The target is a transcription activator effector binding protein from Pseudomonadota. Its binding site combines a largely hydrophobic surface, formed by helices and strands, with surrounding loops and charged side chains.

Target sequence: MQIKETPDMWALRLTKRLCIPEVKQAAQECGRIIENAIASADLTPSGPWLFIAQNLPKTGKMPFDWAICRPIERPNGYRGAIELVHLEPIIVASAVHQGSLRTLFTQGYAPLVAEIERSRHVFSGESREVYHDWNGPGAAYQRIEIQFGLSR

Starting design, a 79-residue minibinder: MTEAEREFRDVKRSIRSYAREVGSPKALRYANRLIRALRRAGGSRILIASALYTFNRFGSDIDQFPDEDEDEDEDEDDE

A model of the two together, with the target as the first chain:
Amino acid sequence: MQIKETPDMWALRLTKRLCIPEVKQAAQECGRIIENAIASADLTPSGPWLFIAQNLPKTGKMPFDWAICRPIERPNGYRGAIELVHLEPIIVASAVHQGSLRTLFTQGYAPLVAEIERSRHVFSGESREVYHDWNGPGAAYQRIEIQFGLSR
Amino acid sequence: MTEAEREFRDVKRSIRSYAREVGSPKALRYANRLIRALRRAGGSRILIASALYTFNRFGSDIDQFPDEDEDEDEDEDDE
């Protein structure tokens, strides 16, 4: 676990209110839309894909607010339909998972959450996944950073 | 039955039900691994949400995951 401040970023963002089983398809569809917007507006990606979740639910039937962001270099005069946002720094507890999706929970999420819960930190309700290296769902190696926002 | 025990039972049912819908023996084994890890770690709300977020999002891709290491599953009760 590393406590850190996230970078100040400009990004294109799509938001959805959805349930957990819908996220995979939404990420594929929204990712394509953002890629097309970047190409159409001649924007320059500046960082990895980022998923942001607000108040992850404890049931797959409860909708939650979810966003997908692609960081870009700050444009001059952007007029596209996809929202341009300034993601301000937040304080997170972070762990980088290096391995397959098979172990993302047991080796990524579970140890990180346990360490936060043993600490005096308080979850803010926001969590993020940063896809530093994504090689497809079946790959033996992914590099996915899990971040839980802290309010203190 | 406490509220926490009821919530844990409900999440186990949800994970197993989703694994059954996927219909793959790999999906059921992955679901059982997640349930064991969740039980071992104490079943907090955030941990439950994290288990669902990983499984109910990626469980349909389980056949694409690398072959399971039998060594990782040797502690599984097959007795």
């Amino acid at each position: 676990m590393q406590i850190k401040e996230t970078p100040d970023m400009w990004a294109l963002r799509l938001t959805k209110r959805l349930c957990i089983p819908e996220v995979k398809q939404a990420a594929q569809e929204c990712g394509r839309i953002i890629e097309n917007a970047i190409a159409s507006a001649d924007l320059t990606p500046s960082g990895p894909w980022l998923f942001i979740a607000q108040n992850l639910p404890k049931t797959g039937k409860m909708p939650f607010d979810w966003a997908i962001c692609r960081p870009i270099e700050r444009p001059n005069g952007y007029r596209g339909a996809i929202e341009l946002v300034h993601l301000e720094p937040i304080i997170v507890a972070s762990a980088v998972h290096q391995g397959s999706l098979r172990t993302l929970f047991t080796q990524g999420y579970a140890p990180l959450v346990a360490e936060i819960e043993r600490s005096r930190h308080v979850f803010s309700g926001e969590s993020r996944e940063v896809y530093h290296d994504w090689n497809g769902p079946g790959a033996a190696y992914q590099r996915i950073e899990i971040q839980f926002g802290l309010s203190r | 039955m406490t509220e926490a025990e009821r919530e844990f039972r409900d999440v186990k049912r949800s994970i197993r039900s989703y694994a059954r819908e996927v219909g793959s023996p790999k999906a059921l084994r992955y679901a059982n691994r997640l349930i064991r890890a969740l039980r071992r770690a104490g079943g907090s709300r955030i941990l439950i949400a994290s288990a669902l977020y990983t499984f109910n999002r990626f469980g349909s891709d389980i056949d694409q995951f690398p072959d399971e290491d039998e060594d990782e599953d040797e502690d599984e009760d097959d007795e």

The binder's third helix supplies most of the interface, lying against target Leu56, Phe105, Tyr109 and Val113, while target Lys24, Lys58 and Arg102 pair with acidic binder residues. All structures and binding effects here come from computation, and none is an experimental observation. Each design is made from, and compared with, the best one so far, called the reference.

What happens on changing binder threonine 54 to valine, in the third helix? The substitution is predicted to be neutral. Valine has nearly the same shape as threonine and rests against the same target residues, Leu104, Phe105 and Tyr109, which suggests that the hydroxyl matters little here. The starting design remains the reference.

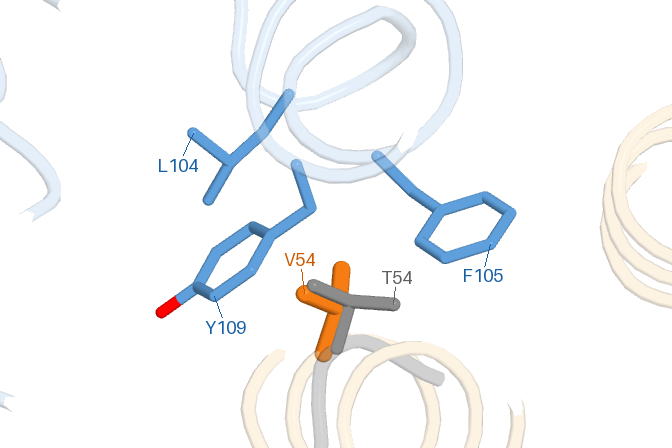
Threonine 54 to valine, with the old side chain gray, the new one orange, and target Leu104, Phe105 and Tyr109 blue. The close-ups each come from a single predicted structure, whose polar contacts are dashed; the text goes by what most predictions agree on, which may be fewer bonds.

In the loop after the third helix, what is the effect of changing binder phenylalanine 65 to isoleucine? The modelled interaction stays about the same, and the substitution is not kept. Isoleucine still touches target Leu101 and Arg102, and exchanges Pro137 for Ser100 and Gly138. An aromatic ring appears unnecessary at this position.

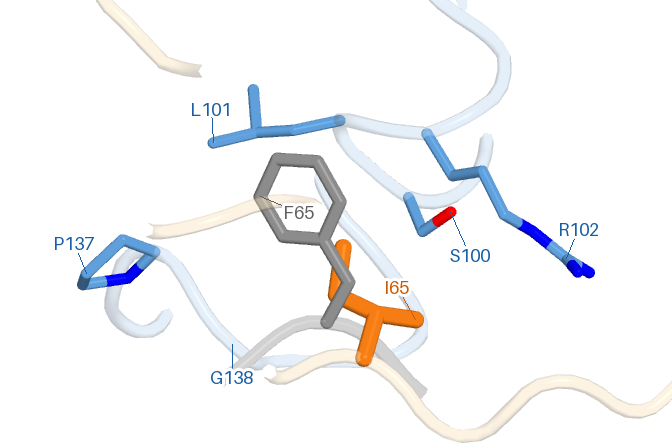
Phenylalanine 65 to isoleucine, beside target Ser100, Leu101, Arg102, Pro137 and Gly138.

How does the binder respond to changing the neighbouring proline 66 to leucine? It is expected to bind about as well, so proline stays. Proline lies against target Ser100 and Ala140, whereas leucine meets Arg102, apparently an even trade.

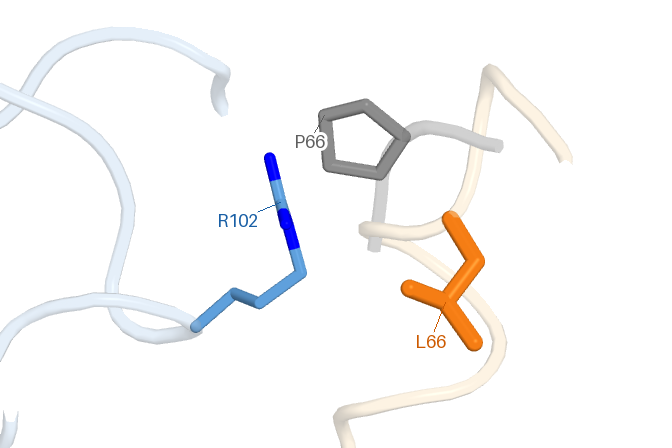
Proline 66 to leucine near target Arg102, with the old binder laid onto the new pose.

What follows from changing leucine 47 to tyrosine, early in the binder's third helix? This design is expected to be a weaker binder and is set aside. Tyrosine retains leucine's contacts with target Phe105, Ala110 and Val113, reaches Ala114, and forms a hydrogen bond to the Ala110 backbone. These added contacts do not explain the decline, though a bulky ring with a polar tip may suit this hydrophobic patch less well.

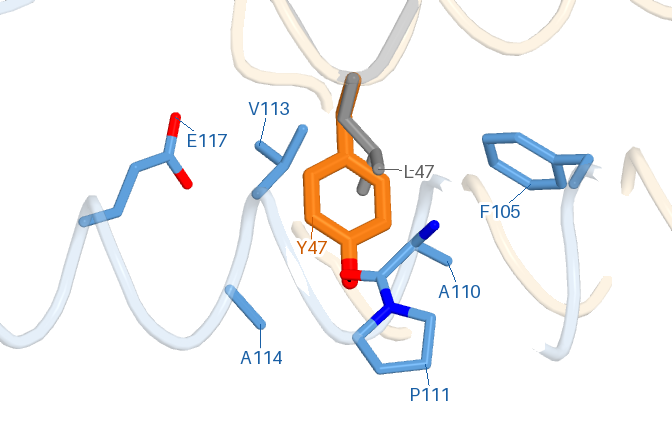
Leucine 47 to tyrosine, among target Phe105, Ala110, Val113 and Ala114.

What comes of changing glutamate 68 to tyrosine in the binder's acidic tail? Predicted binding is essentially unchanged, and the reference stands. Glutamate only grazes target Arg102 and tyrosine finds no lasting partner, so there seems little to lose or gain.

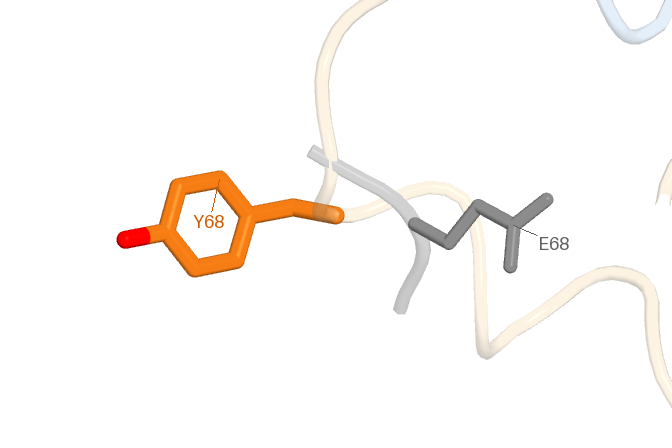
Glutamate 68 to tyrosine, with the old binder laid onto the new pose and no target residue close enough to draw.

Farther along the tail, what about glutamate 72 to histidine? This is predicted to be neutral and is not carried forward. Glutamate's salt bridge with target Arg102 disappears, and histidine makes no stable contact in its place. A charge pair from a presumably mobile tail may be worth little.

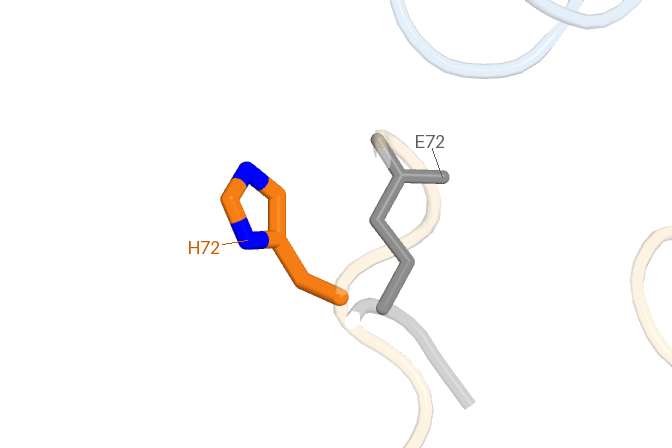
Glutamate 72 to histidine, with the old binder laid onto the new pose and no target residue within drawing range.

How does a design that changes binder phenylalanine 65 to methionine fare? The modelled interaction gets stronger, and this design becomes the reference. Methionine stays against target Leu101 and Arg102 and touches Gly138 instead of Pro137, while binder Ile62 gains contact with Arg102. Isoleucine also reaches Gly138 without benefit, so that contact alone is an unlikely cause. Methionine's flexible, unbranched chain may simply settle better here.

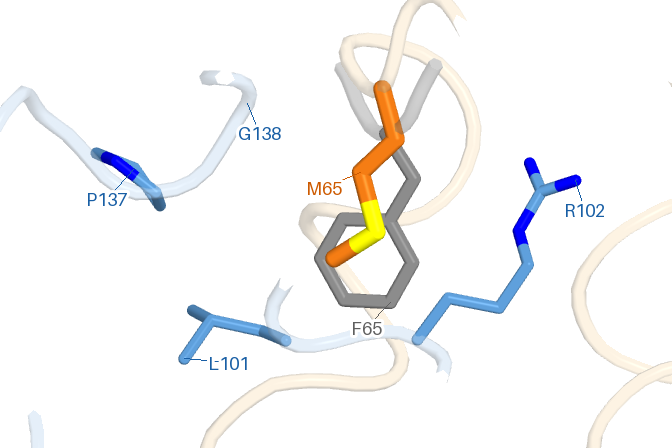
Phenylalanine 65 to methionine, beside target Leu101, Arg102, Pro137 and Gly138.

Midway along the binder's third helix, what does changing tyrosine 53 to valine do? The design is expected to be a much weaker binder, so tyrosine is retained. Valine still touches target Ile20 and Leu56 but no longer reaches Val23, and neighbouring binder Thr54 loses target Leu104 and Tyr109. The large ring probably fills space that valine cannot, helping to seat this part of the helix.

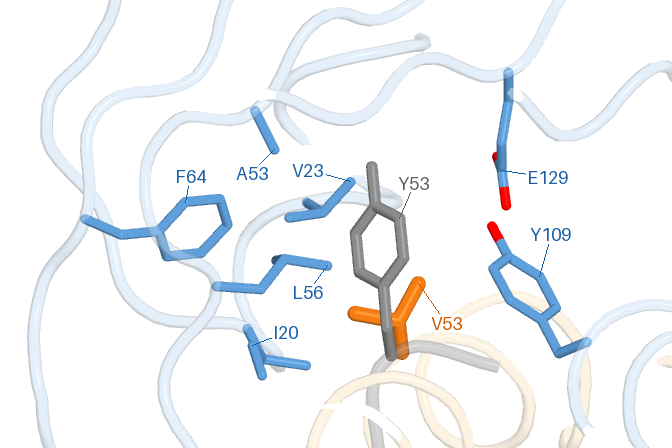
Tyrosine 53 to valine, with surrounding target residues including Ile20, Val23, Leu56 and Tyr109.

In the binder's first helix, what is the result of changing serine 14 to glutamate? The substitution is predicted to be beneficial and joins Met65 in the reference. Serine has no persistent target contact. Glutamate lies against target Thr59 and forms hydrogen bonds with it and with the Gly60 backbone. Its longer side chain appears to bring hydrogen-bond acceptors within reach of this target loop.

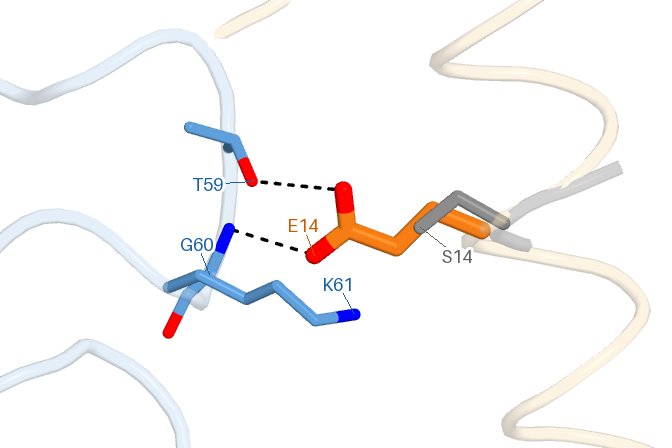
Serine 14 to glutamate, facing target Thr59, Gly60 and Lys61.

What happens with isoleucine 46 to leucine, near the start of the binder's third helix? The modelled interaction holds about level, and isoleucine stays. Both isomers touch target Val113, Phe123 and Phe148, so the position of the side-chain branch seems unimportant.

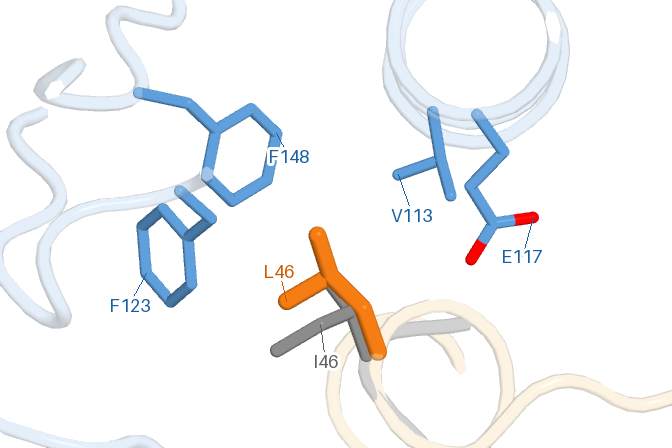
Isoleucine 46 to leucine, near target Val113, Glu117, Phe123 and Phe148.

In the loop just before that helix, how does changing binder serine 44 to tryptophan turn out? It is predicted to be deleterious and is dropped. Serine forms a hydrogen bond with target Glu117, while tryptophan makes no steady contact despite its size. Losing that polar link with nothing in return is a plausible cause.

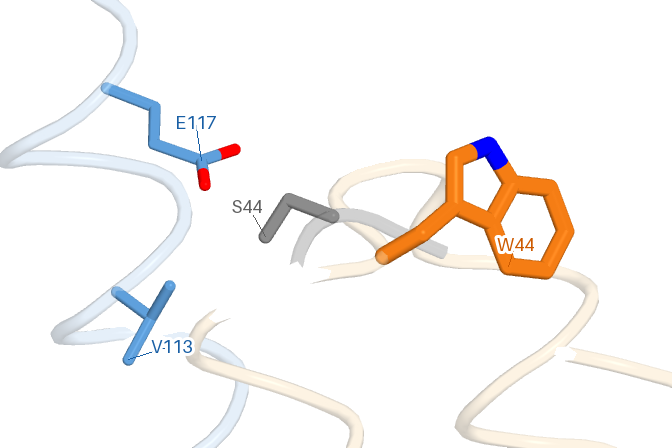
Serine 44 to tryptophan, near target Val113 and Glu117.

What is the effect of glutamate 3 to proline, at the beginning of the binder's first helix? The design is expected to bind much as the reference does and does not replace it. Neither residue consistently touches the target, and proline is generally tolerated in a helix's first turn, where its missing backbone hydrogen is not needed.

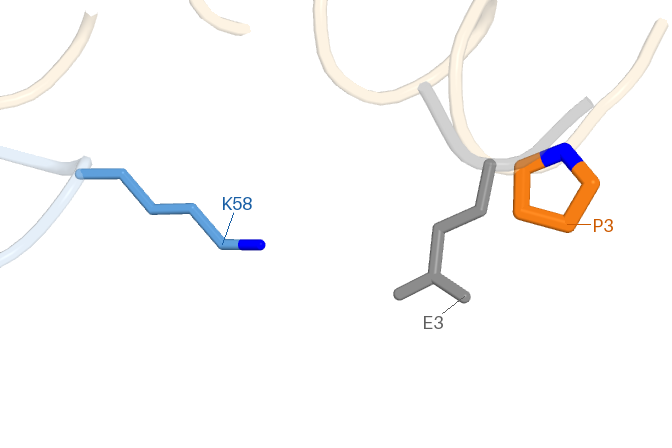
Glutamate 3 to proline, shown with target Lys58.

What results from changing binder glutamate 14 to isoleucine? The modelled interaction gets weaker, so glutamate is kept. Isoleucine's side chain cannot form the hydrogen bonds to target Thr59 and Gly60, and it finds no lasting hydrophobic contact either. This supports the inference that polar bonding to that loop gives glutamate its advantage.

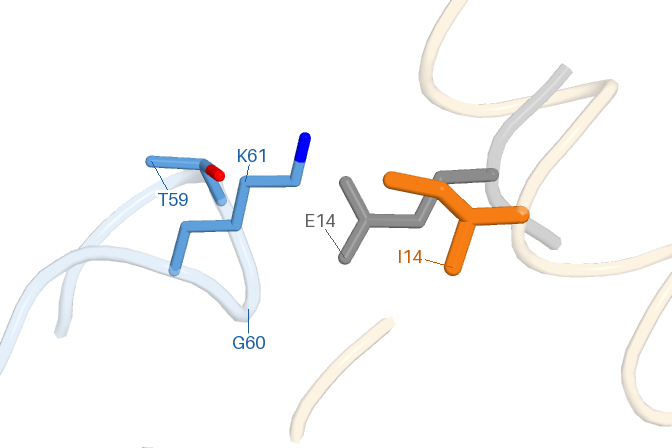
Glutamate 14 to isoleucine, facing target Thr59, Gly60 and Lys61.

What if the binder changes glutamate 14 to threonine and proline 66 to tryptophan together? The pair is predicted to be strongly deleterious, and neither is kept. Threonine, though polar, loses the bonds to target Thr59 and Gly60, perhaps because it is too short. Tryptophan touches target Arg102, whereas proline touches Ala140. The other variants at position 14 suggest that losing glutamate contributes, but this design cannot separate the two effects.

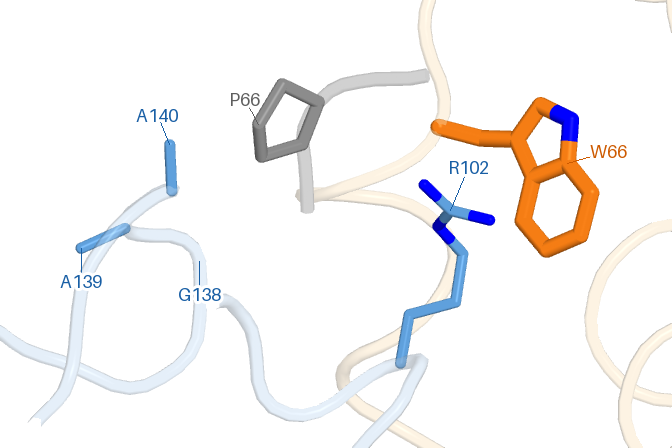
Proline 66 to tryptophan, beside target Arg102, Gly138, Ala139 and Ala140.

How does changing binder isoleucine 46 to asparagine work out? The design is expected to be a stronger binder and becomes the reference. Asparagine keeps contact with target Phe123 but gives up Val113 and Phe148, and binder Ala37 and Leu47 lose touch with target Phe105. The contacts do not explain the gain. An amide might suit nearby target Glu117 better than isoleucine or leucine does, but this design shows no hydrogen bond between them.

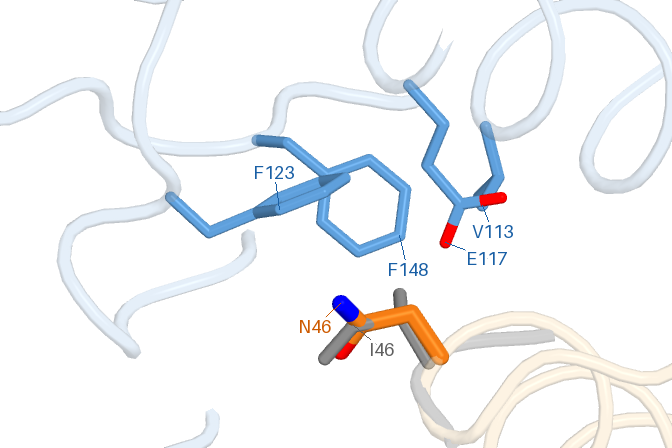
Isoleucine 46 to asparagine, near target Val113, Glu117, Phe123 and Phe148.

What comes of combining leucine 38 to valine, in the binder's second helix, with arginine 57 to leucine, in its third? The modelled interaction gets stronger, and both substitutions enter the reference. Valine preserves leucine's contact with target Phe105. At position 57, leucine still touches target Val23, loses arginine's salt bridge to Glu129 and hydrogen bond to Tyr131, and bonds to Lys24 through its own backbone. Binder Tyr18 also comes to rest on target Pro21. Arginine's polar links therefore seem dispensable in this setting, although neither substitution can be credited alone.

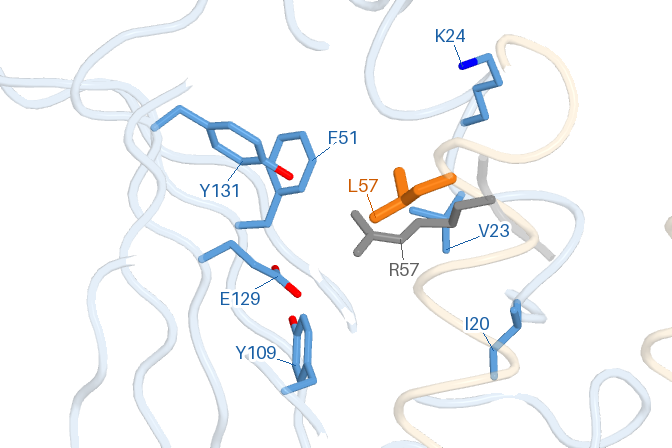
Arginine 57 to leucine, with surrounding target residues including Val23, Lys24, Glu129 and Tyr131.

What does changing binder proline 66 to aspartate do? It is predicted to be neutral, leaving the reference as it is. Contacts with target Ser100 and Ala140 vanish, but the hydrogen bond from the binder backbone to target Arg102 survives. As with leucine here, proline's side-chain contacts appear to count for little.

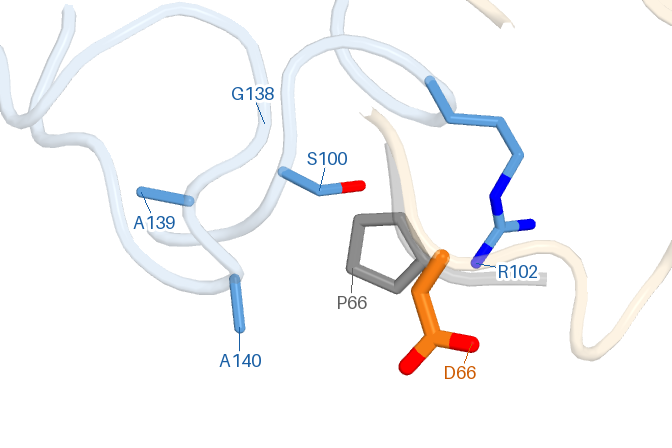
Proline 66 to aspartate, beside target Ser100, Arg102, Gly138, Ala139 and Ala140.

How does the binder fare with isoleucine 48 to tryptophan, in the third helix, alongside methionine 65 to glutamine? The modelled interaction gets far weaker, and both are discarded. Tryptophan loses isoleucine's contact with target Lys58. Glutamine leaves target Leu101 and Arg102, instead touching Gly138 and forming a hydrogen bond to the Pro137 backbone. Binder Ser50, Tyr53 and Leu57 also shed contacts. Excess bulk at 48, polarity at 65, or both could be responsible.

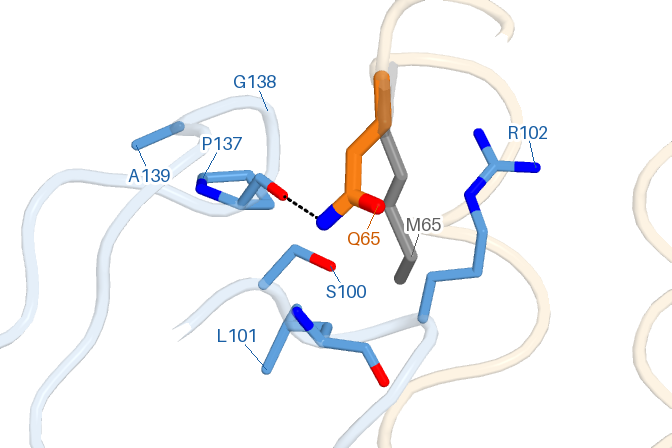
Methionine 65 to glutamine, with nearby target residues including Leu101, Arg102, Pro137 and Gly138.

What is the effect of shortening binder glutamate 68 to aspartate? Expected binding is about the same, so glutamate remains. The charge is conserved, and aspartate merely brushes target Arg102 and Thr103, much as glutamate brushes Arg102. Together with the tyrosine variant, this suggests a peripheral position.

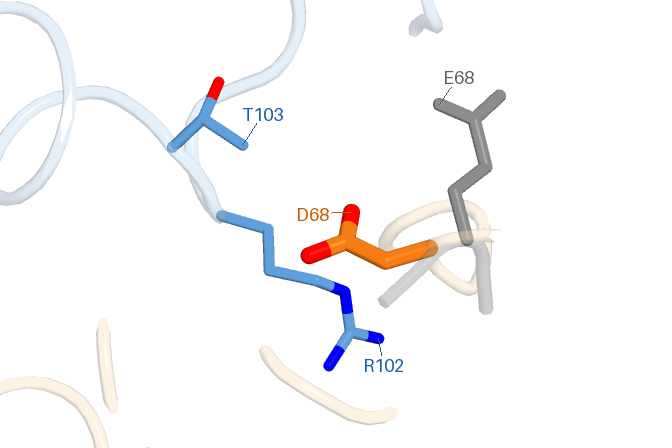
Glutamate 68 to aspartate, near target Arg102 and Thr103.

The best design overall carries serine 14 to glutamate, leucine 38 to valine, isoleucine 46 to asparagine, arginine 57 to leucine and phenylalanine 65 to methionine. It is expected to be a much stronger binder than the starting design, and its interface is predicted with confidence.

Its sequence is: MTEAEREFRDVKREIRSYAREVGSPKALRYANRLIRAVRRAGGSRNLIASALYTFNLFGSDIDQMPDEDEDEDEDEDDE

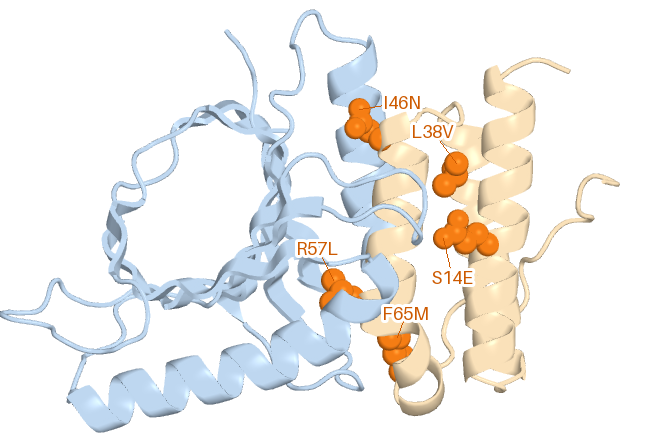
The whole final complex, with the target pale blue, the binder pale orange, and side chains that differ from the start as orange spheres.

For this target, the predictions favor a binder helix laid along the hydrophobic surface, with a large ring at binder position 53 against target Val23, Leu56 and Trp66, and leucine at 47 against target Ala110 and Val113. Around that core, they favor glutamate at binder position 14 to reach target Thr59 and Gly60, serine at 44 to bond with target Glu117, and flexible, nonpolar methionine at 65 beside target Leu101 and Arg102. Asparagine is preferred at 46 for reasons that remain unclear, and binder Val38 and Leu57 are supported only as a pair.

The predictions argue against shrinking binder Tyr53 to valine, putting bulky aromatics at 44 or 47, removing Glu14's hydrogen bonds, or combining tryptophan at 48 with glutamine at 65. The single substitutions tried at binder positions 3, 54, 66, 68 and 72 make little predicted difference. Fit appears to matter more than the sheer extent of contact, since tyrosine at 47 touches more of the target yet weakens the modelled interaction, while asparagine at 46 touches less and strengthens it.